A shallow protein surface that mixes hydrocarbon with charge poses a double problem: a partner must cover the greasy parts without stranding the polar groups beside them. The site considered here, on a predicted Zn-dependent hydrolase from Deinococcus, set leucine, alanine and tryptophan side chains among acids, arginines and an accessible strand backbone. Its partner was a helical minibinder of 63 residues.

Target sequence: MGAGRELPEDYADILGVCDRLRQAQLTNAQTRWGSCTAGGVIRLHWALARAPREVAAYVSLHEAAHLLELNHSPRYWAHVTCHMPDHARWRGWLREHGPGLGRL

Starting binder: SGEEELREMIREIRELIERGEIKEAKKLLKILVRKYLKYSKQSPRFNEFFSEIFELARELLQQ

All structures were predicted, and every verdict on binding came from computed assessment of those structures, not from measurement.

The first design made the changes L37F/S43Q in the starting binder. Leu37, on the second helix, lay against target Leu26 and Thr27, while Ser43, in a loop, had no lasting contact. The modelled interface was essentially unchanged. Phe37 reached further, to target Asn28 and Trp46, and Gln43 found no partner. The extra coverage brought no evident benefit, and the starting sequence remained the working design.

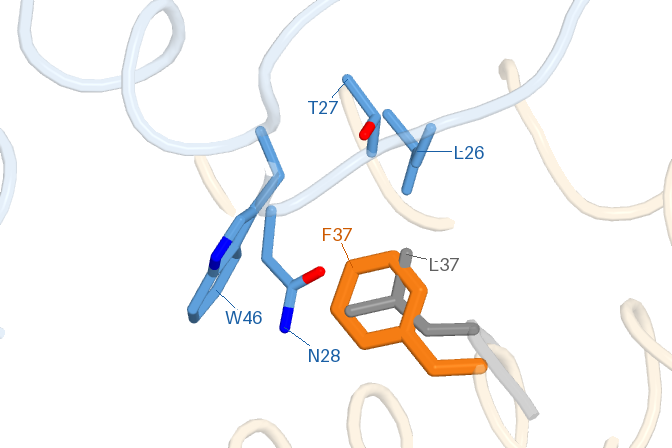
L37F beside target Leu26, Thr27, Asn28 and Trp46, with the old side chain gray, the new one orange and the target's residues blue. Only one of the repeated predictions is pictured each time, with dashes for its possible hydrogen bonds; the text goes by what most predictions agree on, which may be fewer bonds.

In R58W/L61I, the changes fell at the end of the third helix and just beyond. Arg58 had formed a salt bridge with target Glu6 and hydrogen bonds to the backbone of Leu48 and Ala51; Leu61 had rested on target Arg50. The modelled interface deteriorated severely. No reliable pose emerged, so neither change could be examined on its own, and both were discarded.

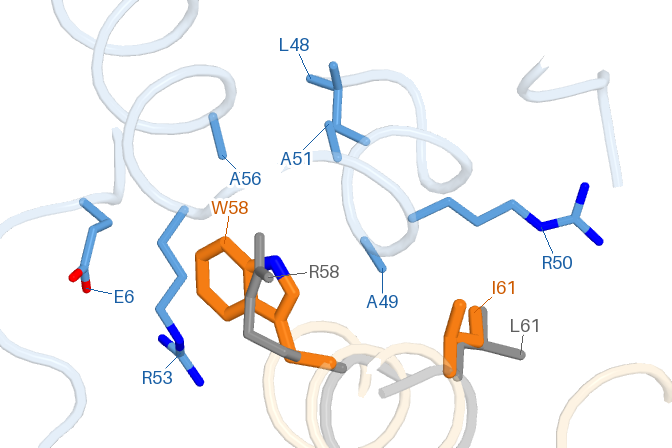
R58W/L61I near target Glu6, Leu48, Arg50 and Ala51.

S51R/A57I enlarged two small residues on the third helix. Ser51 had only grazed target Leu7, and Ala57 target Ala49. This time the modelled interface improved greatly. Arg51 lay along Leu7 and formed salt bridges with target Glu9 and Asp10, while Ile57 packed against target Trp46 and Ala49. Each plausibly filled an underused space with matching chemistry, although their shares of the gain could not be separated. This became the working design.

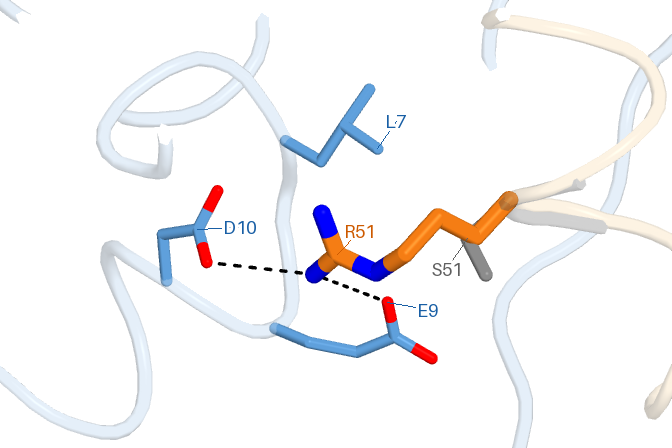
S51R with target Leu7, Glu9 and Asp10.

L37F/R58E came next. Leu37 still touched target Leu26 and Thr27, and Arg58, though paired with target Glu6 and bonded to the backbone, sat close to the like charge of target Arg53. The modelled interface deteriorated. Phe37 again reached Asn28 and Trp46, and Glu58 paired with Arg53 but gave up the Glu6 bridge and the backbone bonds. Since L37F had seemed harmless earlier, the charge reversal was the likelier cause. Neither change was kept.

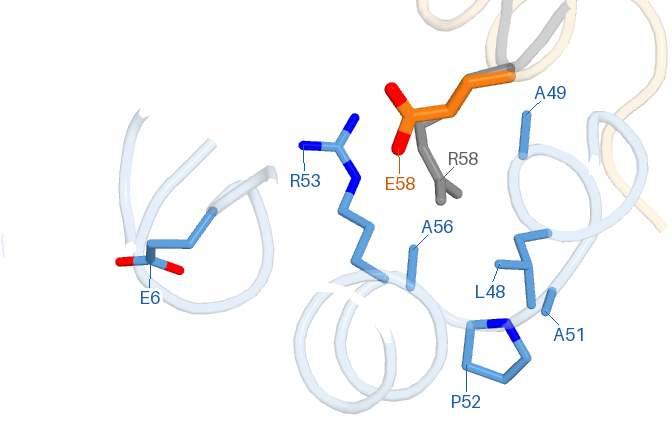
R58E among target Glu6, Leu48, Ala49, Ala51 and Arg53.

With I57Y/R58M, an aromatic ring replaced the isoleucine on target Trp46 and Ala49, and a neutral chain replaced the arginine bridging to target Glu6. A large deterioration of the modelled interface followed, and the pair was rejected. Tyr57 touched the same two residues, and Met58 lay on Glu6 and Ala49 without polar bonds. The lost bonds, a poorly fitting ring or both may have been responsible.

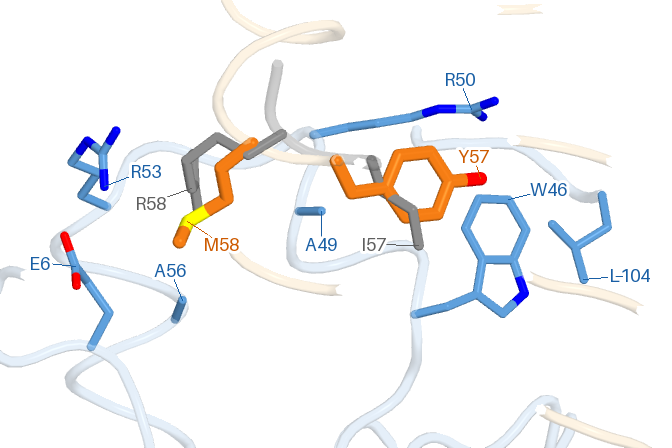
I57Y/R58M against target Glu6, Trp46, Ala49 and Arg53.

E18R/F50A altered Glu18, on the first helix and out of contact, and Phe50, which spread from the third helix over target Leu7, Pro8, Glu9, Ala24, Gln25 and Leu26. The modelled interface improved. Arg18 made no steady contact and Ala50 merely brushed Ala24 and Leu26, but binder Phe54 now also reached target Leu44 and Ala56, while Arg51 lost its bridge to Glu9. Removing the ring may have let the helix settle better, though a contribution from Arg18 could not be excluded. Both changes entered the working design.

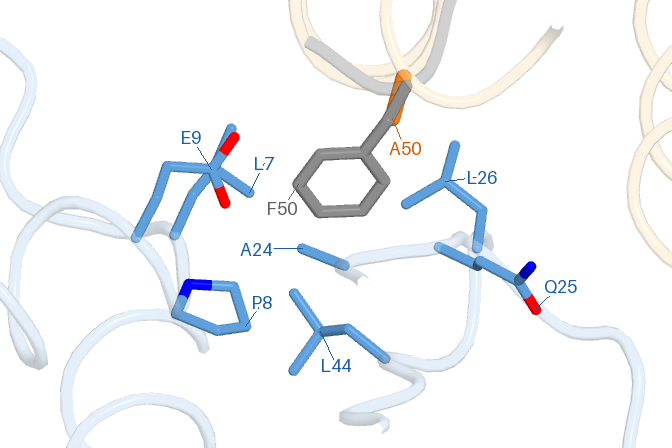
F50A facing target Leu7, Pro8, Glu9, Ala24, Gln25 and Leu26.

Y36A/N47F involved two residues facing the target strand. Tyr36 had lain on target Leu26 and hydrogen-bonded to its backbone, and Asn47 had bonded to target Gln25. The modelled interface deteriorated sharply. Ala36 scarcely reached Leu26, and Phe47 packed on target Leu21, Gln23 and Ala24. Nonpolar contact apparently failed to replace two directional bonds, and the working design stood.

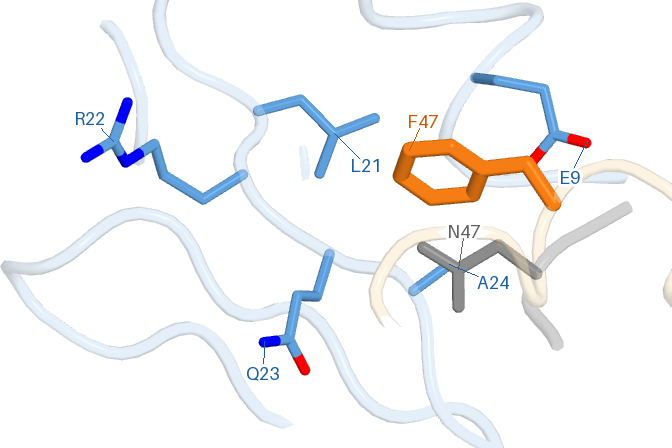
N47F near target Leu21, Gln23 and Ala24, with the old binder laid onto the new pose.

In L37N/A50I, the leucine on target Thr27 and Asn28 became polar, and the alanine near target Ala24 and Leu26 became branched. The changes caused a steep deterioration of the modelled interface and were dropped. The binder shifted: Asn37 bonded to the Leu26 backbone, Ile50 packed on Ala24 and Leu26, and Tyr36 lost its hold on Leu26 altogether. Either competition for that backbone or added bulk could have displaced it.

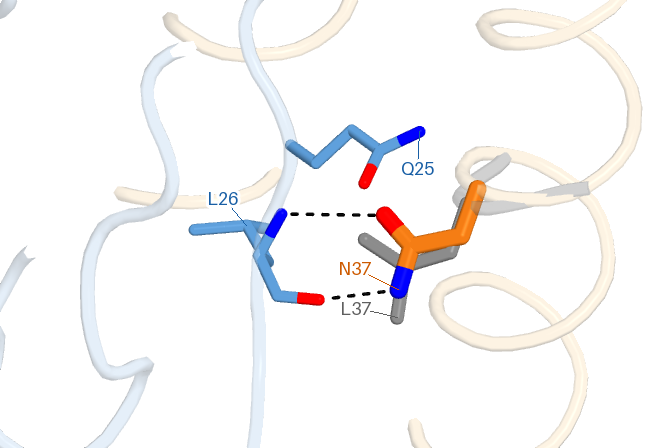
L37N by target Gln25 and Leu26, with the old binder laid onto the new pose.

E52D/I57A shortened Glu52, which had no steady partner on the target, and Ile57, which covered target Trp46 and Ala49. The modelled interface deteriorated, so neither was adopted. Asp52 stayed out of contact, and Ala57 retained only Trp46. The loss probably arose at position 57, suggesting that the isoleucine had supplied part of the earlier gain.

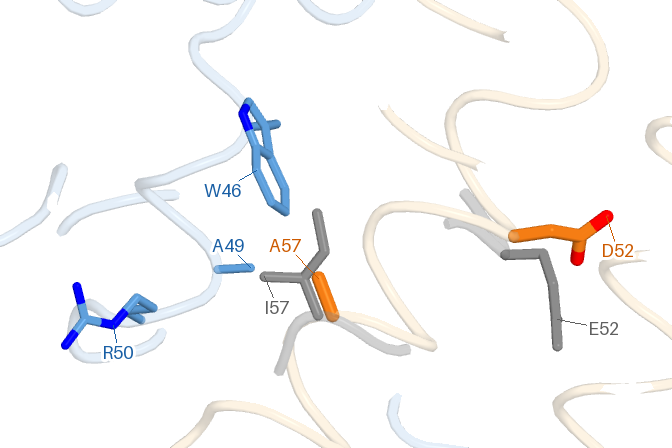
E52D/I57A with target Trp46, Ala49 and Arg50.

R58K/L61Y kept a positive charge in place of Arg58, which bonded to target Glu6 and the backbone of Ala49 and Ala51, and enlarged Leu61, whose backbone bonded to target Arg50. Here too the modelled interface deteriorated. Lys58 preserved the salt bridge but not the backbone bonds, and Tyr61 packed on Arg50 and target Leu104. Lysine may have been unable to serve as many acceptors as a guanidinium group, but the tyrosine clouded that reading. The working design was retained.

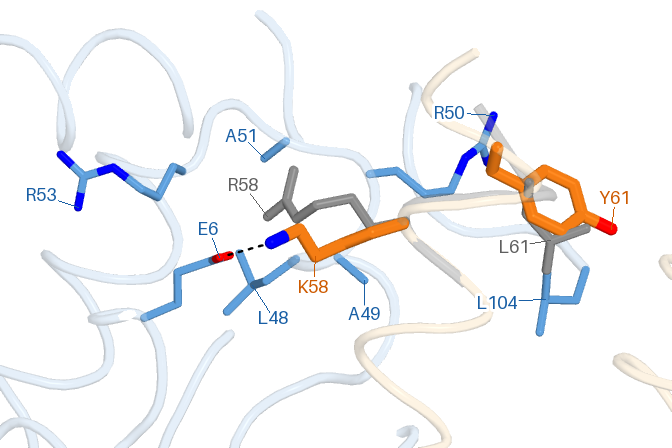
R58K/L61Y among target Glu6, Ala49, Arg50, Ala51 and Leu104.

F54M/Q62F removed one ring and added another. Phe54 had touched target Glu6, Leu7, Leu26, Leu44, Leu48, Ala49 and Ala56, whereas Gln62 had hardly met target Arg50. The deterioration of the modelled interface was large. Met54 reached only Leu7, Leu26 and Ala49, and Phe62 lay on Arg50. A slender, flexible chain probably could not fill this broad hydrophobic patch as the ring had, and the pair was set aside.

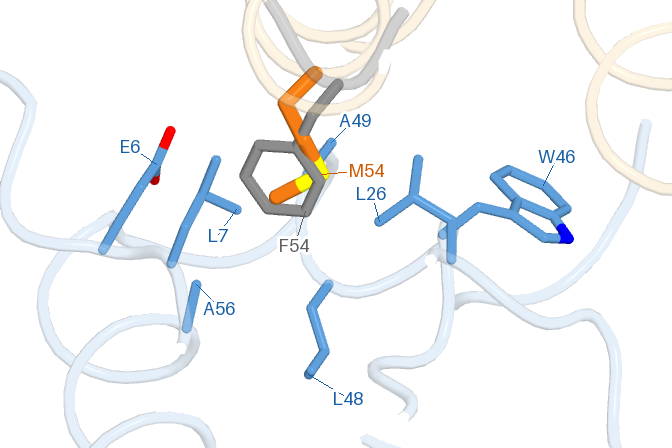
F54M over target Leu7, Leu26, Leu48, Ala49 and Ala56.

V33I/I53T changed Val33, on target Leu104, and Ile53, on target Leu26. The modelled interface held about level. Ile33 touched target Trp46 instead, and Thr53 kept the Leu26 contact. These positions seemed to tolerate similar branched side chains, but the working design stayed as it was.

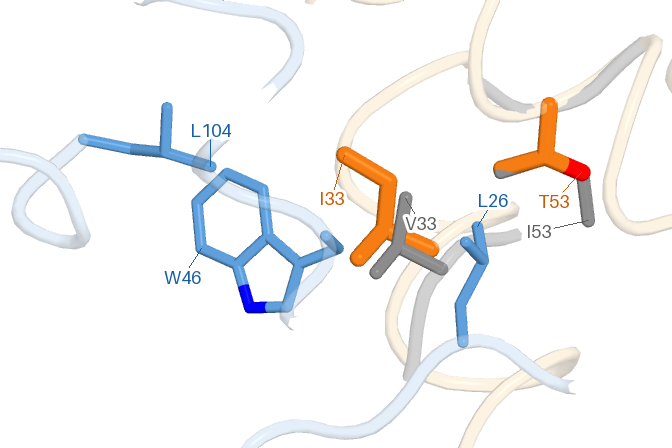
V33I/I53T with target Leu26, Trp46 and Leu104.

R51W/R58E replaced two arginines, the first resting on target Leu7 and paired with Asp10, the second paired with target Glu6. The modelled interface deteriorated heavily, and the design was abandoned. Trp51 touched Glu6 alone, and Glu58 again turned to target Arg53. With both bridges to the target's acidic stretch gone, the loss exceeded that of the earlier Glu58 design, hinting that Arg51 mattered as well.

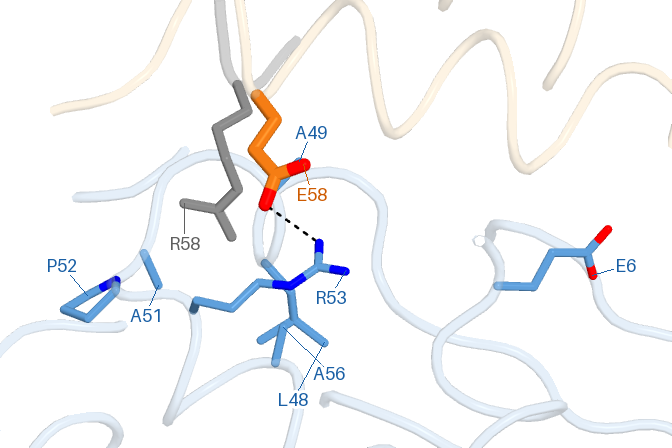
R58E near target Glu6, Ala49, Ala51 and Arg53.

Y36E/R58V took away the tyrosine bonded to the backbone of target Leu26 and the arginine bonded to target Glu6, Ala49 and Ala51. For the modelled interface, the result was a drastic deterioration. The binder could no longer be placed with confidence, perhaps because two separate anchors had gone at once. Neither change survived.

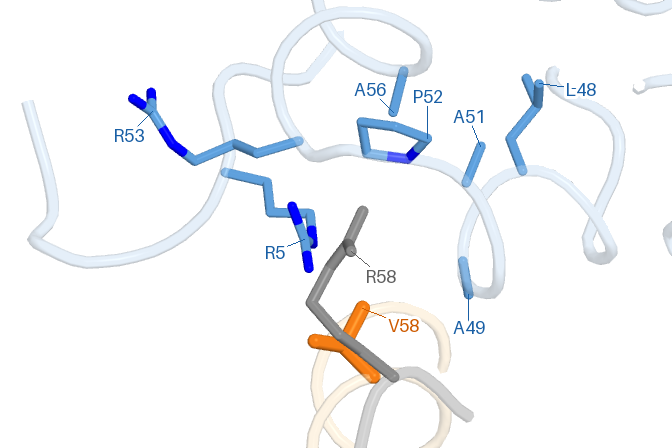
R58V beside target Leu48, Ala49, Ala51 and Arg53.

A50F/I57A restored two starting residues, replacing the alanine that skimmed target Ala24 and Leu26 and the isoleucine on target Trp46 and Ala49. The modelled interface deteriorated greatly. Phe50 regained its wide footprint, but binder Asn47 lost its bond to target Gln25, Phe54 left target Ala56, and Ala57 only grazed Ala49. The fall was larger than when I57A accompanied E52D, which suggested that the ring was a burden despite its contacts. The reversions were rejected.

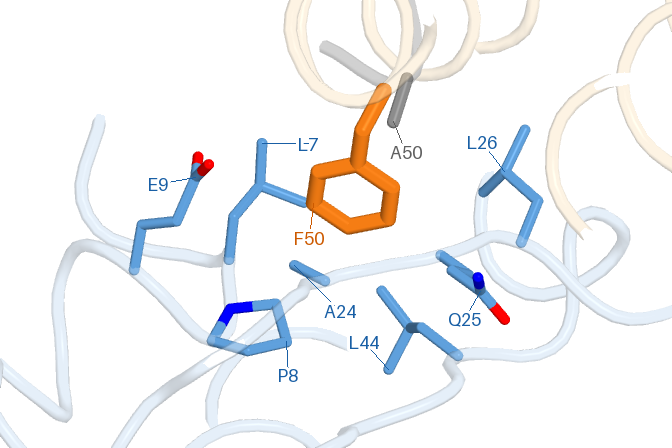
A50F over target Leu7, Glu9, Ala24, Gln25, Leu26 and Leu44.

In R51L/L61D, the old residues were the arginine on target Leu7 and Asp10 and the leucine whose backbone bonded to target Arg50. The pair made the modelled interface deteriorate and was not kept. Leu51 still touched Leu7 but could form no salt bridge, Asp61 lay against Arg50 without pairing with it, and binder Phe54 lost part of its packing. Hydrocarbon alone seemed insufficient at position 51, though Asp61 may have shared the blame.

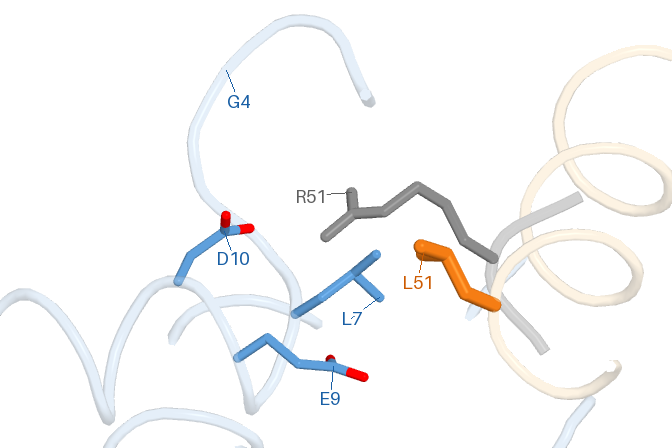
R51L with target Leu7, Glu9 and Asp10.

R34A/L61R removed Arg34, which leaned from the second helix onto target Leu104, and again changed Leu61 beside target Arg50. The modelled interface deteriorated, leaving the working design in place. Ala34 lost touch with the target, and Arg61 packed against Arg50. Lost packing and the meeting of like charges were both plausible causes.

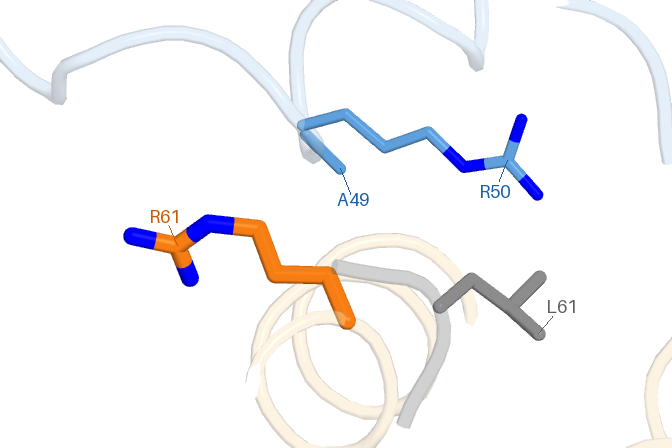
L61R next to target Ala49 and Arg50.

R58Y/Q63T replaced Arg58, with its Glu6 bridge and backbone bonds on the target, and the terminal Gln63, which lay on target Arg50 and bonded to the backbone of Gly100. The modelled interface showed no appreciable change, and the pair was not adopted. Tyr58 packed on target Arg53, Thr63 stayed on Arg50, and binder Glu55 gained a salt bridge with Arg53. That bridge and relief of repulsion may have compensated, but the contacts did not fully explain the result, especially as Phe54 lost packing. Arg58 was evidently not indispensable.

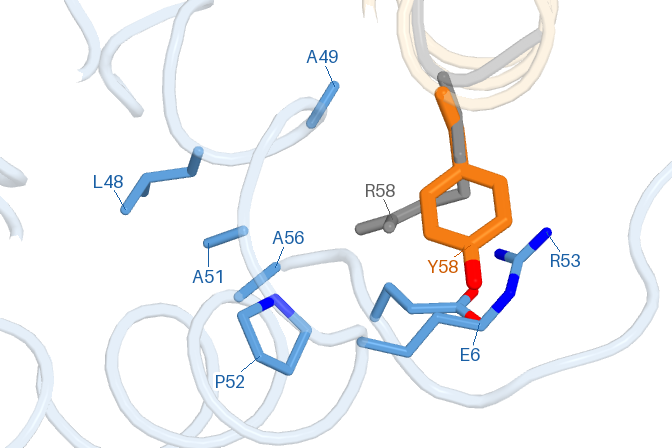
R58Y among target Glu6, Ala49, Ala51 and Arg53.

The best design overall therefore carried E18R/F50A/S51R/A57I. Its modelled interface was greatly improved over the start and was predicted with confidence.

Final binder: SGEEELREMIREIRELIRRGEIKEAKKLLKILVRKYLKYSKQSPRFNEFAREIFELIRELLQQ

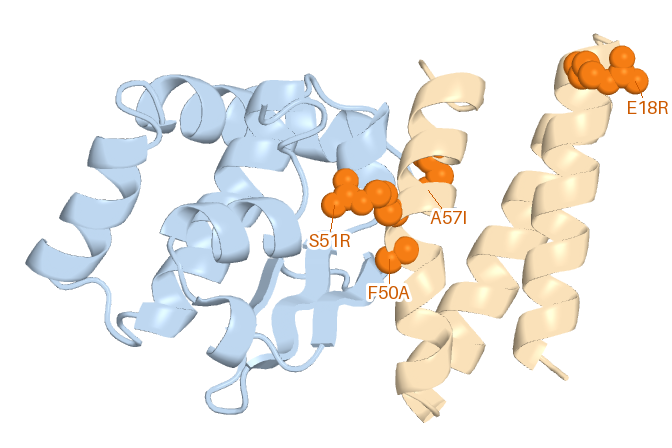
The final complex, with the target pale blue, the binder pale orange and side chains that differ from the start as orange spheres.

For this target, the predictions favored a hydrophobic center on the binder's third helix: a broad ring, Phe54, over target Leu7, Leu26, Leu44, Leu48 and Ala49, with a branched Ile57 against target Trp46 and Ala49, and a small residue at position 50. Around it they favored Arg51 reaching target Asp10, and Tyr36 and Asn47 hydrogen-bonding to target Leu26 and Gln25. Position 58 was best served by an arginine joining target Glu6 to nearby backbone, although tyrosine was tolerated alongside Q63T. Leu61 and Arg34 appeared worth keeping, while positions 33 and 53 accepted similar branched residues and position 37 a phenylalanine.

Because changes came in pairs, these assignments remained inferences. The predictions argued against bulk at position 50, shrinking positions 54 or 57, an acid at 58, and exchanging the hydrogen bonds along the target strand for nonpolar contact.